How do you grip a protein surface that is both oily and acidic? On the colicin D immunity protein domain-containing protein from Enterocloster clostridioformis, a mostly helical site mixes hydrophobic side chains with glutamates and aspartates. Covering the first kind is usually favorable, while burying the second costs energy unless new partners replace the lost water.

The target's sequence: MENQVLQQIADYLNGKITKEEYSIIVQEYMTLCGDDLIKRNISFYQKFMESVPDICLYYVDEPDDSDYKEREFRKNIQLIYRELMNLT

The starting binder, a 121-residue nanobody: QVQLQESGGGLEQPGGSLRLSCATSGVISNIVAIGWYRQAPGKQRELVATFVGRDEILYADFVEGRFTISRDNAKNTVYLQMNGLRPEDTAVYYCHAPRVDSRTRKILEYWGQGTQVTVSS

Modelled complex:
């Protein structure tokens, strides 16, 4: 599970999926993820849940200023990716 | 734009099996997730199983290895093989396919009409 999460972030960072496509994947994890997912690896999924859904909320589904939102989304996702890799 | 048609629901006994099908019509490009949700009366709709990304599959914990999602890309069809059915699996099962609209970049949600699965007590 953690390796899948990291691979999907890497797919975004490597240009294989867009930020909007990655946001869909995050939504599926959020739908699945009740308390049971957090219990599997508290540090990893707590860090993920604290940050990644809000990054998607703030910078995805925007018709305006897309270059700014694209840069900020990428910057924030790169930071969380590094943090999550340290928690596996 | 994308139409989802579920089939294969019905009445089963505990321990029985059903296979649900979700036929898709129209253009399915840019779909990054496709799978199954369910909703029992008085409960919220919940994820059962879905493909995400390129080849990853998510299952809800309550599935406990009893259900298998699969797809046939040549037929544009997604399946849910349900084995070891229990009365608590009684629900309407929905096919779900979110996609990104290429023109507006908005996320569009596509749902089928649902197919009823009933497992007798």
């Amino acid at each position: 599970m953690e390796n899948q999460v990291l691979q999907q972030i890497a797919d975004y960072l490597n240009g294989k999926i867009t930020k909007e496509e990655y946001s869909i994947i995050v939504q599926e994890y959020m739908t699945l993820c009740g308390d049971d997912l957090i219990k599997r690896n508290i540090s990893f999924y707590q860090k993920f849940m604290e940050s990644v859904p809000d990054i998607c909320l703030y910078y995805v589904d925007e018709p305006d200023d897309s270059d700014y939102k694209e840069r900020e989304f990428r910057k924030n996702i790169q930071l969380i990716y590094r943090e999550l890799m340290n928690l596996t | 734009q994308v139409q989802l048609q579920e089939s294969g629901g019905g009445l089963e006994q505990p321990g029985g099996s059903l296979r649900l099908s979700c036929a898709t019509s129209g253009v399915i490009s840019n779909i990054v997730a496709i799978g199954w949700y369910r909703q029992a009366p008085g409960k919220q709709r919940e994820l059962v199983a879905t493909f995400v990304g390129r080849d990853e599959i998510l299952y809800a914990d309550f599935v406990e290895g009893r259900f298998t999602i699969s797809r046939d890309n040549a037929k544009n069809t997604v399946y849910l093989q349900m084995n070891g059915l229990r009365p608590e699996d009684t629900a309407v099962y929905y096919c779900h396919a979110p996609r990104v609209d290429s023109r507006t970049r908005k996320i569009l949600e596509y749902w089928g009409q649902g197919t009823q699965v009933t497992v007798s007590s």

Every structure and binding outcome here is computed rather than measured. Residues are numbered sequentially along each chain, with no antibody numbering scheme. Each design mutates the best binder so far, called the parent, and is compared with it.

Problem: After E56Q, how well does this nanobody bind?

Solution: Probably far less well. In the parent, E56 of CDR2 rests against target Q4. With glutamine, the prediction no longer settles on a reliable complex. The side chains are similar in size, so charge may matter, but the contacts don't show how. The parent stays.

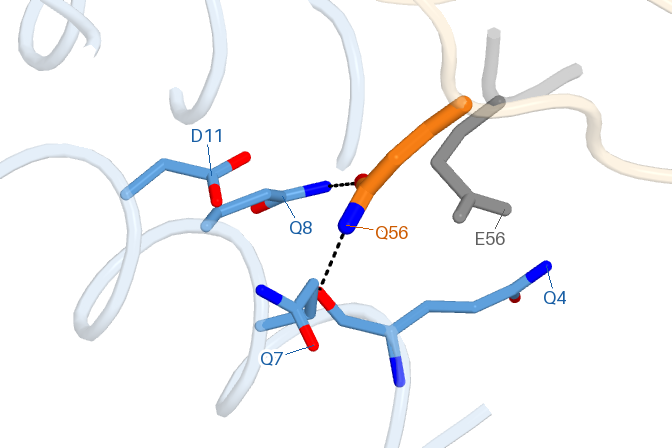
E56Q beside target Q4, Q7, Q8 and D11, with the old side chain in gray, the new one in orange and target residues in blue. Only one of the repeated predictions is pictured each time, with dashes for its possible hydrogen bonds; the text goes by what most predictions agree on, which may be fewer bonds.

Problem: Is R99M a help, a hindrance, or neither?

Solution: A predicted help. This CDR3 position only grazes target I24, whether it holds arginine or methionine. Elsewhere, binder E56 gains contact with target Q8, while binder R54 loses its salt bridge to target D11. None of this clearly explains the gain, but R99M is carried forward.

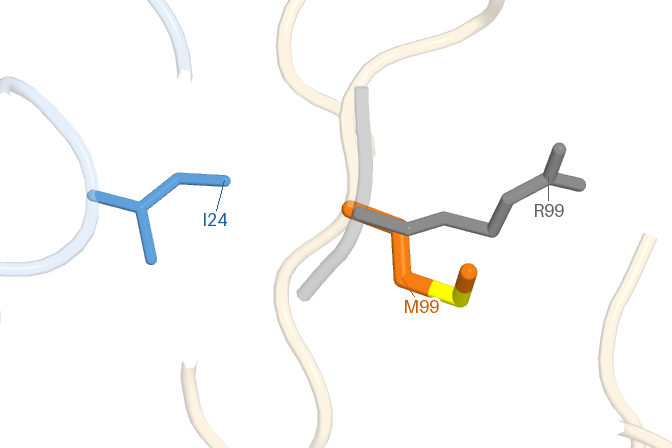
R99M next to target I24.

Problem: What happens to affinity when R105V is introduced?

Solution: Predicted affinity falls. R105 in CDR3 forms salt bridges with target E20 and E70, although it also lies near the positive K19. Valine merely leans on E20. The lost charge pairs plausibly outweigh both the relief from repulsion and a restored bridge between binder R54 and target D11. The mutation is dropped.

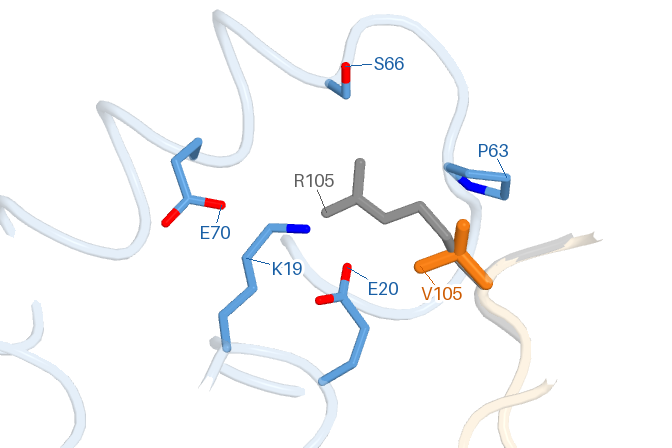
R105V among target K19, E20, P63 and E70.

Problem: Which label fits Y59L/R105F: beneficial, detrimental, or neutral?

Solution: Neutral, by prediction. Position 59 in CDR2 hardly reaches the target before or after. Phenylalanine at 105 gives up the arginine's salt bridges but lies against target P63, and binder E109 gains a hydrogen bond to target Q27. Aromatic rings sit well on proline, so this may be an even trade, though Y59L could contribute. Neither mutation is kept.

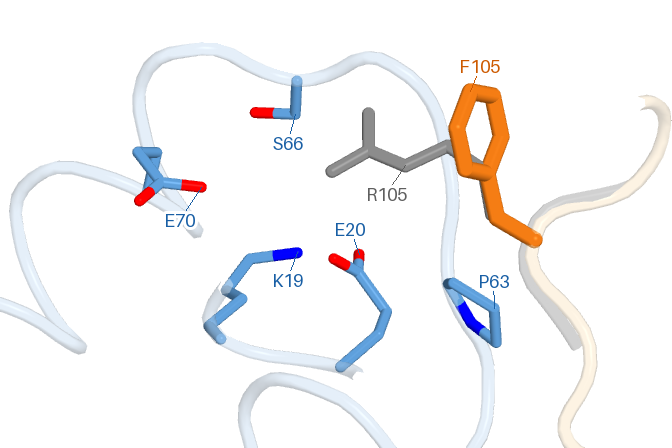
R105F among target K19, E20, P63 and E70.

Problem: Briefly, what does I107F do to binding?

Solution: It is predicted to impair it severely. I107 in CDR3 makes hydrophobic contact with target I24, and the phenylalanine variant cannot be placed on the target with confidence. A large, rigid ring may simply not fit here. The parent is unchanged.

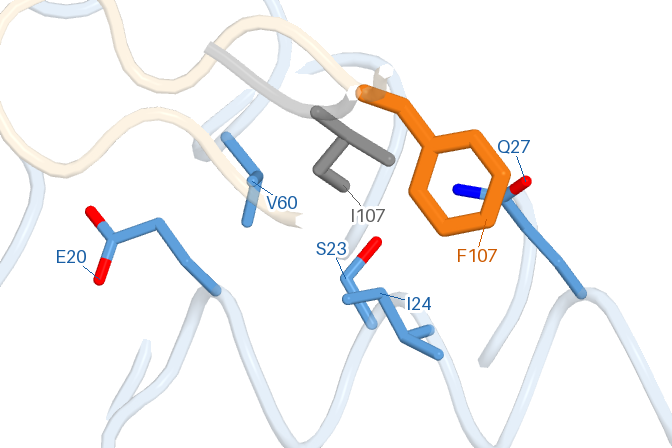
I107F laid onto the parent's pose, near target E20, S23, I24, Q27 and V60.

Problem: With G53N/L58I, how well does the nanobody bind?

Solution: Probably better than before. Both positions are in CDR2. Where glycine scarcely reaches target Q8 and I25, asparagine packs against both and hydrogen bonds to target D11. Isoleucine at 58 keeps target Y29 and L32 but lets go of M1 and E28, and binder R54 gains a salt bridge to target E21. Filling space while partnering a carboxylate is an appealing explanation, though the two mutations are not separated here. The pair joins the parent.

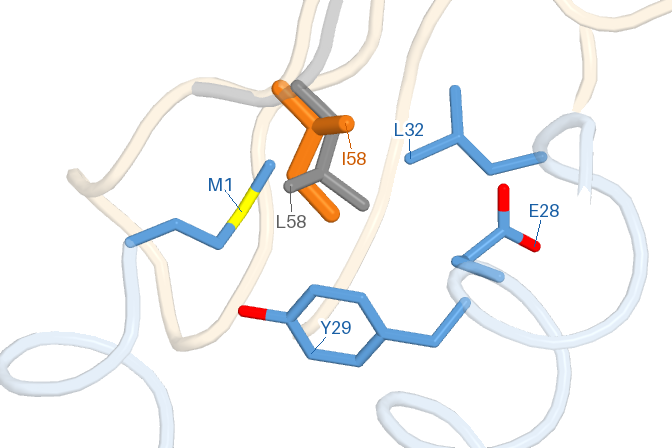
L58I beside target M1, E28, Y29 and L32.

Problem: What is the verdict on P98K: help, hindrance, or neither?

Solution: A hindrance, the prediction says. Like the proline it replaces in CDR3, lysine touches target I24, and it adds a hydrogen bond to Q27 and a salt bridge to E28. Yet binder V32 loses target I25, binder R54 loses its bridge to target E21, and binder E56 loses a hydrogen bond to target Q8. The local gains may come at the expense of the wider fit, and P98K is discarded.

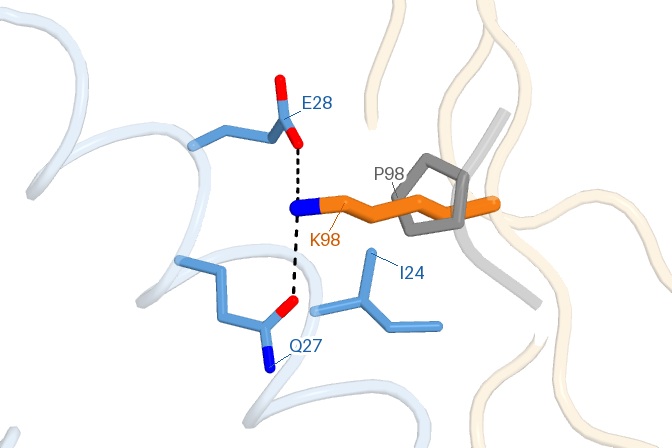
P98K with target I24, Q27 and E28.

Problem: How does affinity respond to E56Q/P98K?

Solution: It is expected to fall. In this parent, E56 hydrogen bonds to target Q4 and Q8 while lying near the negative D11. Glutamine removes that repulsion but loses the bonds, and just rests on Q8. Binder K98 again reaches target Q27 and E28, with the same losses at binder V32 and R54. Neutralizing position 56 does not rescue the lysine, so the parent stands.

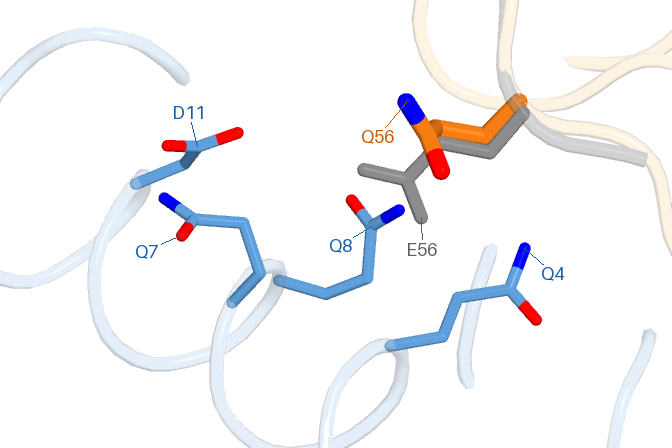
E56Q near target Q4, Q7, Q8 and D11.

Problem: Is V32K/E56N beneficial, detrimental, or neutral?

Solution: Strongly detrimental in the prediction, which finds no dependable bound arrangement. In the parent, V32 of CDR1 nestles against target E21, I24 and I25, and E56 bonds to target Q4 and Q8. Lysine may be a poor neighbor for isoleucines, and asparagine may be too short to keep those bonds. Either could be responsible, and both are dropped.

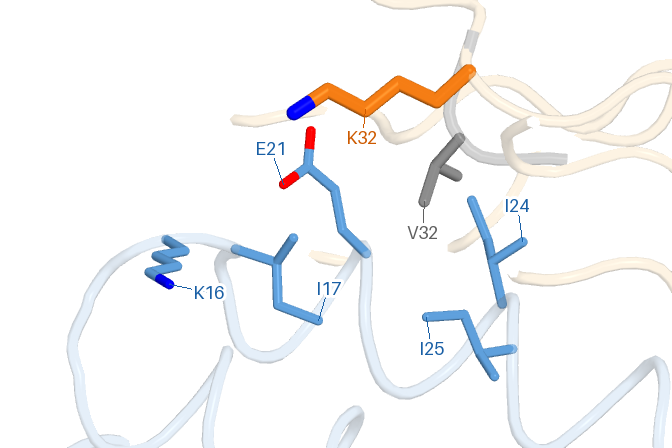
V32K laid onto the parent's pose, near target K16, I17, E21, I24 and I25.

Problem: In short, what does P98V/I107R do for binding?

Solution: It improves predicted binding. Both old CDR3 residues lean on target I24. Now V98 rests on target E28, while R107 keeps the I24 contact and forms a salt bridge with E28. Arginine plausibly suits this mixed patch by offering a hydrocarbon stem and a positive tip.

The whole nanobody also shifts. Framework Y37 loses hydrogen bonds to target E28 and T31, and framework L47 leaves target L32, while binder E56, I58 and V100 gain packing against target Q8, C33 and E21, respectively. This design becomes the parent.

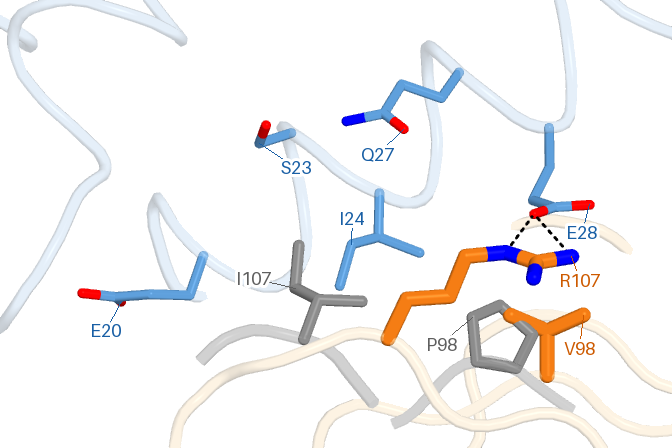
P98V/I107R with target E20, S23, I24, Q27 and E28.

Problem: After N53Y/E56L, how well does the binder hold on?

Solution: Probably less well. Y53 keeps the asparagine's contacts, including the hydrogen bond to target D11, and extends to target I17. L56 touches target M1, Q4 and Y29 but cannot keep the hydrogen bond to Q8. The backbone bond to target Q4 passes from binder I57 to D55, and binder V32 and V100 lose target E21 and E20, respectively. The added hydrophobic contact apparently fails to repay these losses, and the parent remains.

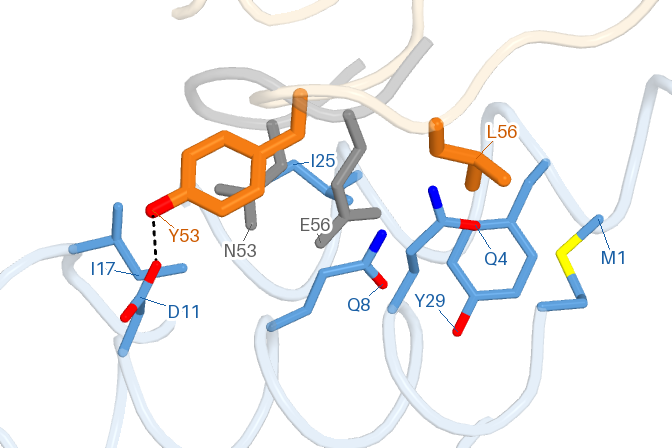
N53Y/E56L among target M1, Q4, Q8, D11, I17, I25 and Y29.

Problem: Does E56N/R107I help, hinder, or do neither?

Solution: It is predicted to hinder binding greatly, and no trustworthy complex emerges. Restoring isoleucine at 107 removes the charge that pairs with target E28, while asparagine shortens the side chain that bonds to target Q8. Both losses could matter, and neither mutation is retained.

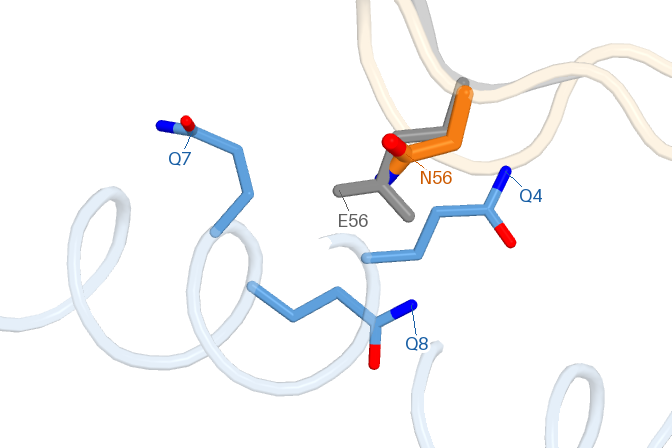
E56N laid onto the parent's pose, beside target Q4, Q7 and Q8.

Problem: What becomes of affinity with N53T/I58L?

Solution: Computed affinity falls sharply. T53 touches target I25 and hydrogen bonds to Q8, but lacks the asparagine's bond to D11, and binder E56 loses its hold on Q8. L58 retains target L32 and C33 but not Y29, which binder V52 now touches. A disrupted polar network around CDR2 is a reasonable suspect, though the packing change may share the blame. The parent is kept.

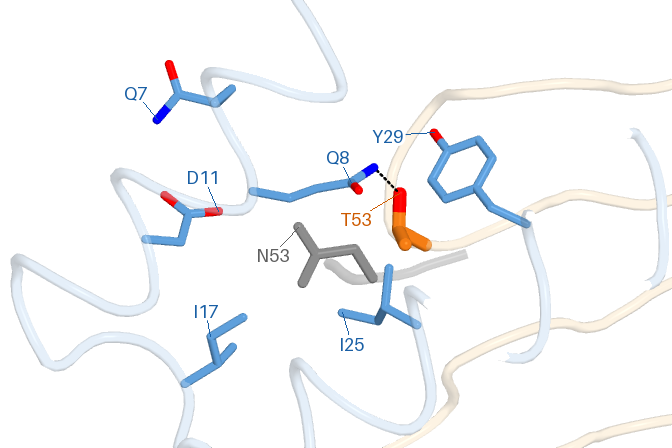
N53T near target Q8, D11, I17, I25 and Y29.

Problem: Beneficial, detrimental, or neutral: which describes I58Y?

Solution: Detrimental, by a wide predicted margin. Tyrosine still touches target L32 and C33, and even hydrogen bonds to the L32 backbone. However, the contact with target Y29 disappears, as does the backbone bond between neighboring binder I57 and target Q4. The larger ring may push this stretch of CDR2 out of place. Isoleucine stays.

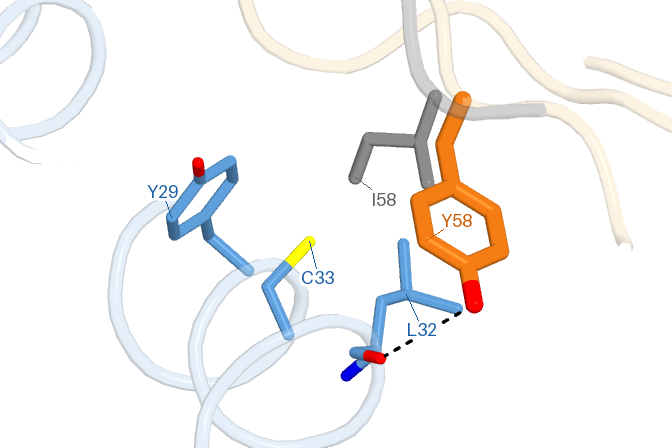
I58Y with target Y29, L32 and C33.

Problem: Briefly: N53S and binding?

Solution: A large predicted impairment. Serine keeps contact with target I25 but loses Q8 and the hydrogen bond to D11. Nearby, binder E56 trades packing on target Q8 for Y29, and binder I57 loses its backbone bond to target Q4. This single mutation suggests that the asparagine's reach helps organize its neighbors, and N53 is retained.

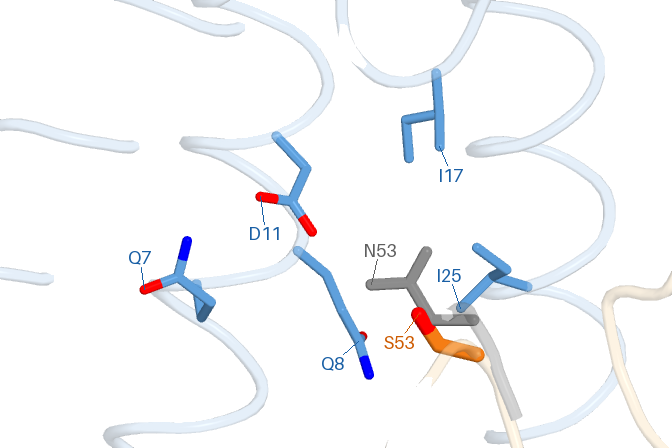
N53S near target Q7, Q8, D11, I17 and I25.

Problem: How well does the nanobody bind after N30D/R105N?

Solution: Probably better than before. In the current parent, R105 only rests against target E20. Asparagine instead hydrogen bonds to the backbone of target V60 and E62 and sits against P63, a natural use of a small amide beside a loop. In CDR1, N30 just brushes target E21, and aspartate puts a like charge near it. The contacts therefore point toward R105N, although it is not tested alone. Both mutations enter the parent.

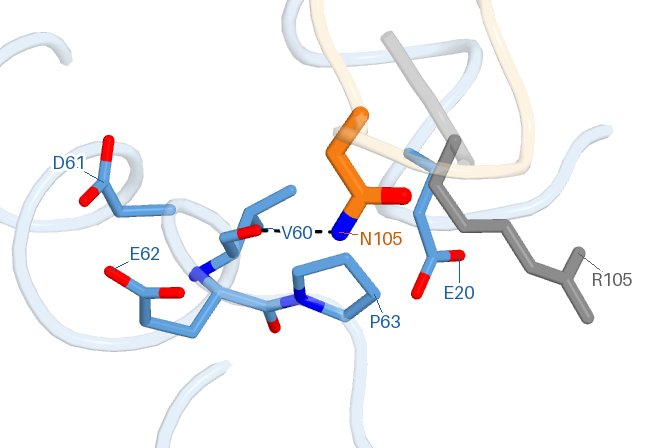
R105N with target E20, V60, D61, E62 and P63.

Problem: Is I57P/N105Q a help, a hindrance, or neither?

Solution: A major hindrance, as modelled. Proline, which has no backbone NH and restricts the chain's shape, loses the backbone bond from position 57 to target Q4. The longer Q105 leaves the target loop and rests on target E20. Binder V32, N53 and R54 also lose packing against target I24, Q8 and I17, respectively. Both mutations remove plausible anchors, and neither is kept.

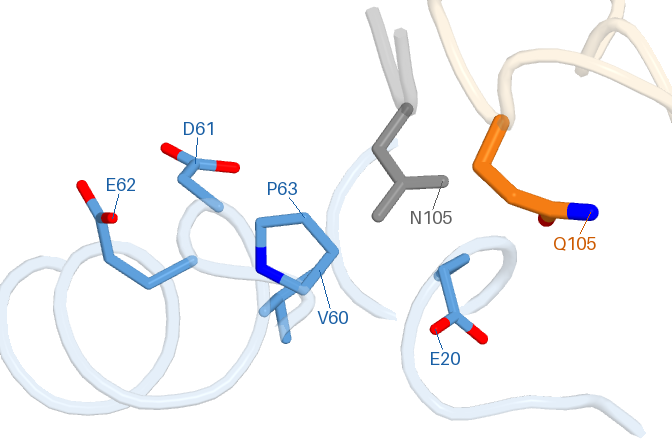
N105Q with target E20, V60, D61, E62 and P63.

The best design overall carries N30D/G53N/L58I/P98V/R99M/R105N/I107R. It has a confidently modelled interface and is predicted to bind far better than the starting nanobody.

Its sequence: QVQLQESGGGLEQPGGSLRLSCATSGVISDIVAIGWYRQAPGKQRELVATFVNRDEIIYADFVEGRFTISRDNAKNTVYLQMNGLRPEDTAVYYCHAVMVDSRTNKRLEYWGQGTQVTVSS

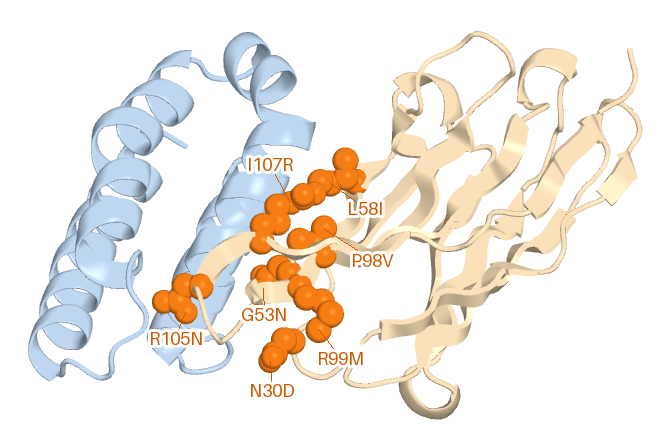
The final complex, with the target in pale blue, the binder in pale orange and side chains that differ from the start as orange spheres.

So what does this target want? In CDR2, the predictions favor polar groups with the right reach: asparagine at 53 for target D11, glutamate at 56 for target Q4 and Q8, and a backbone at 57 able to bond to Q4. They favor compact hydrophobic side chains on the helices, with binder I58 against target Y29, L32 and C33, and binder V32 and V100 around target I24.

In CDR3, the preferred combination is valine at 98 with arginine at 107, covering target I24 while pairing with E28. Asparagine at 105 engages the target backbone at V60 and E62, and methionine is favored over arginine at 99 for reasons the contacts leave unclear.

The predictions disfavor tyrosine at 58, phenylalanine at 107, serine at 53, lysine at 98 and valine at 105. Every design that replaces E56 fares worse, and lysine at 32 and proline at 57 are suspect, though each appears only alongside another mutation. On this surface, a new hydrogen bond or salt bridge has to be weighed against the contacts it displaces.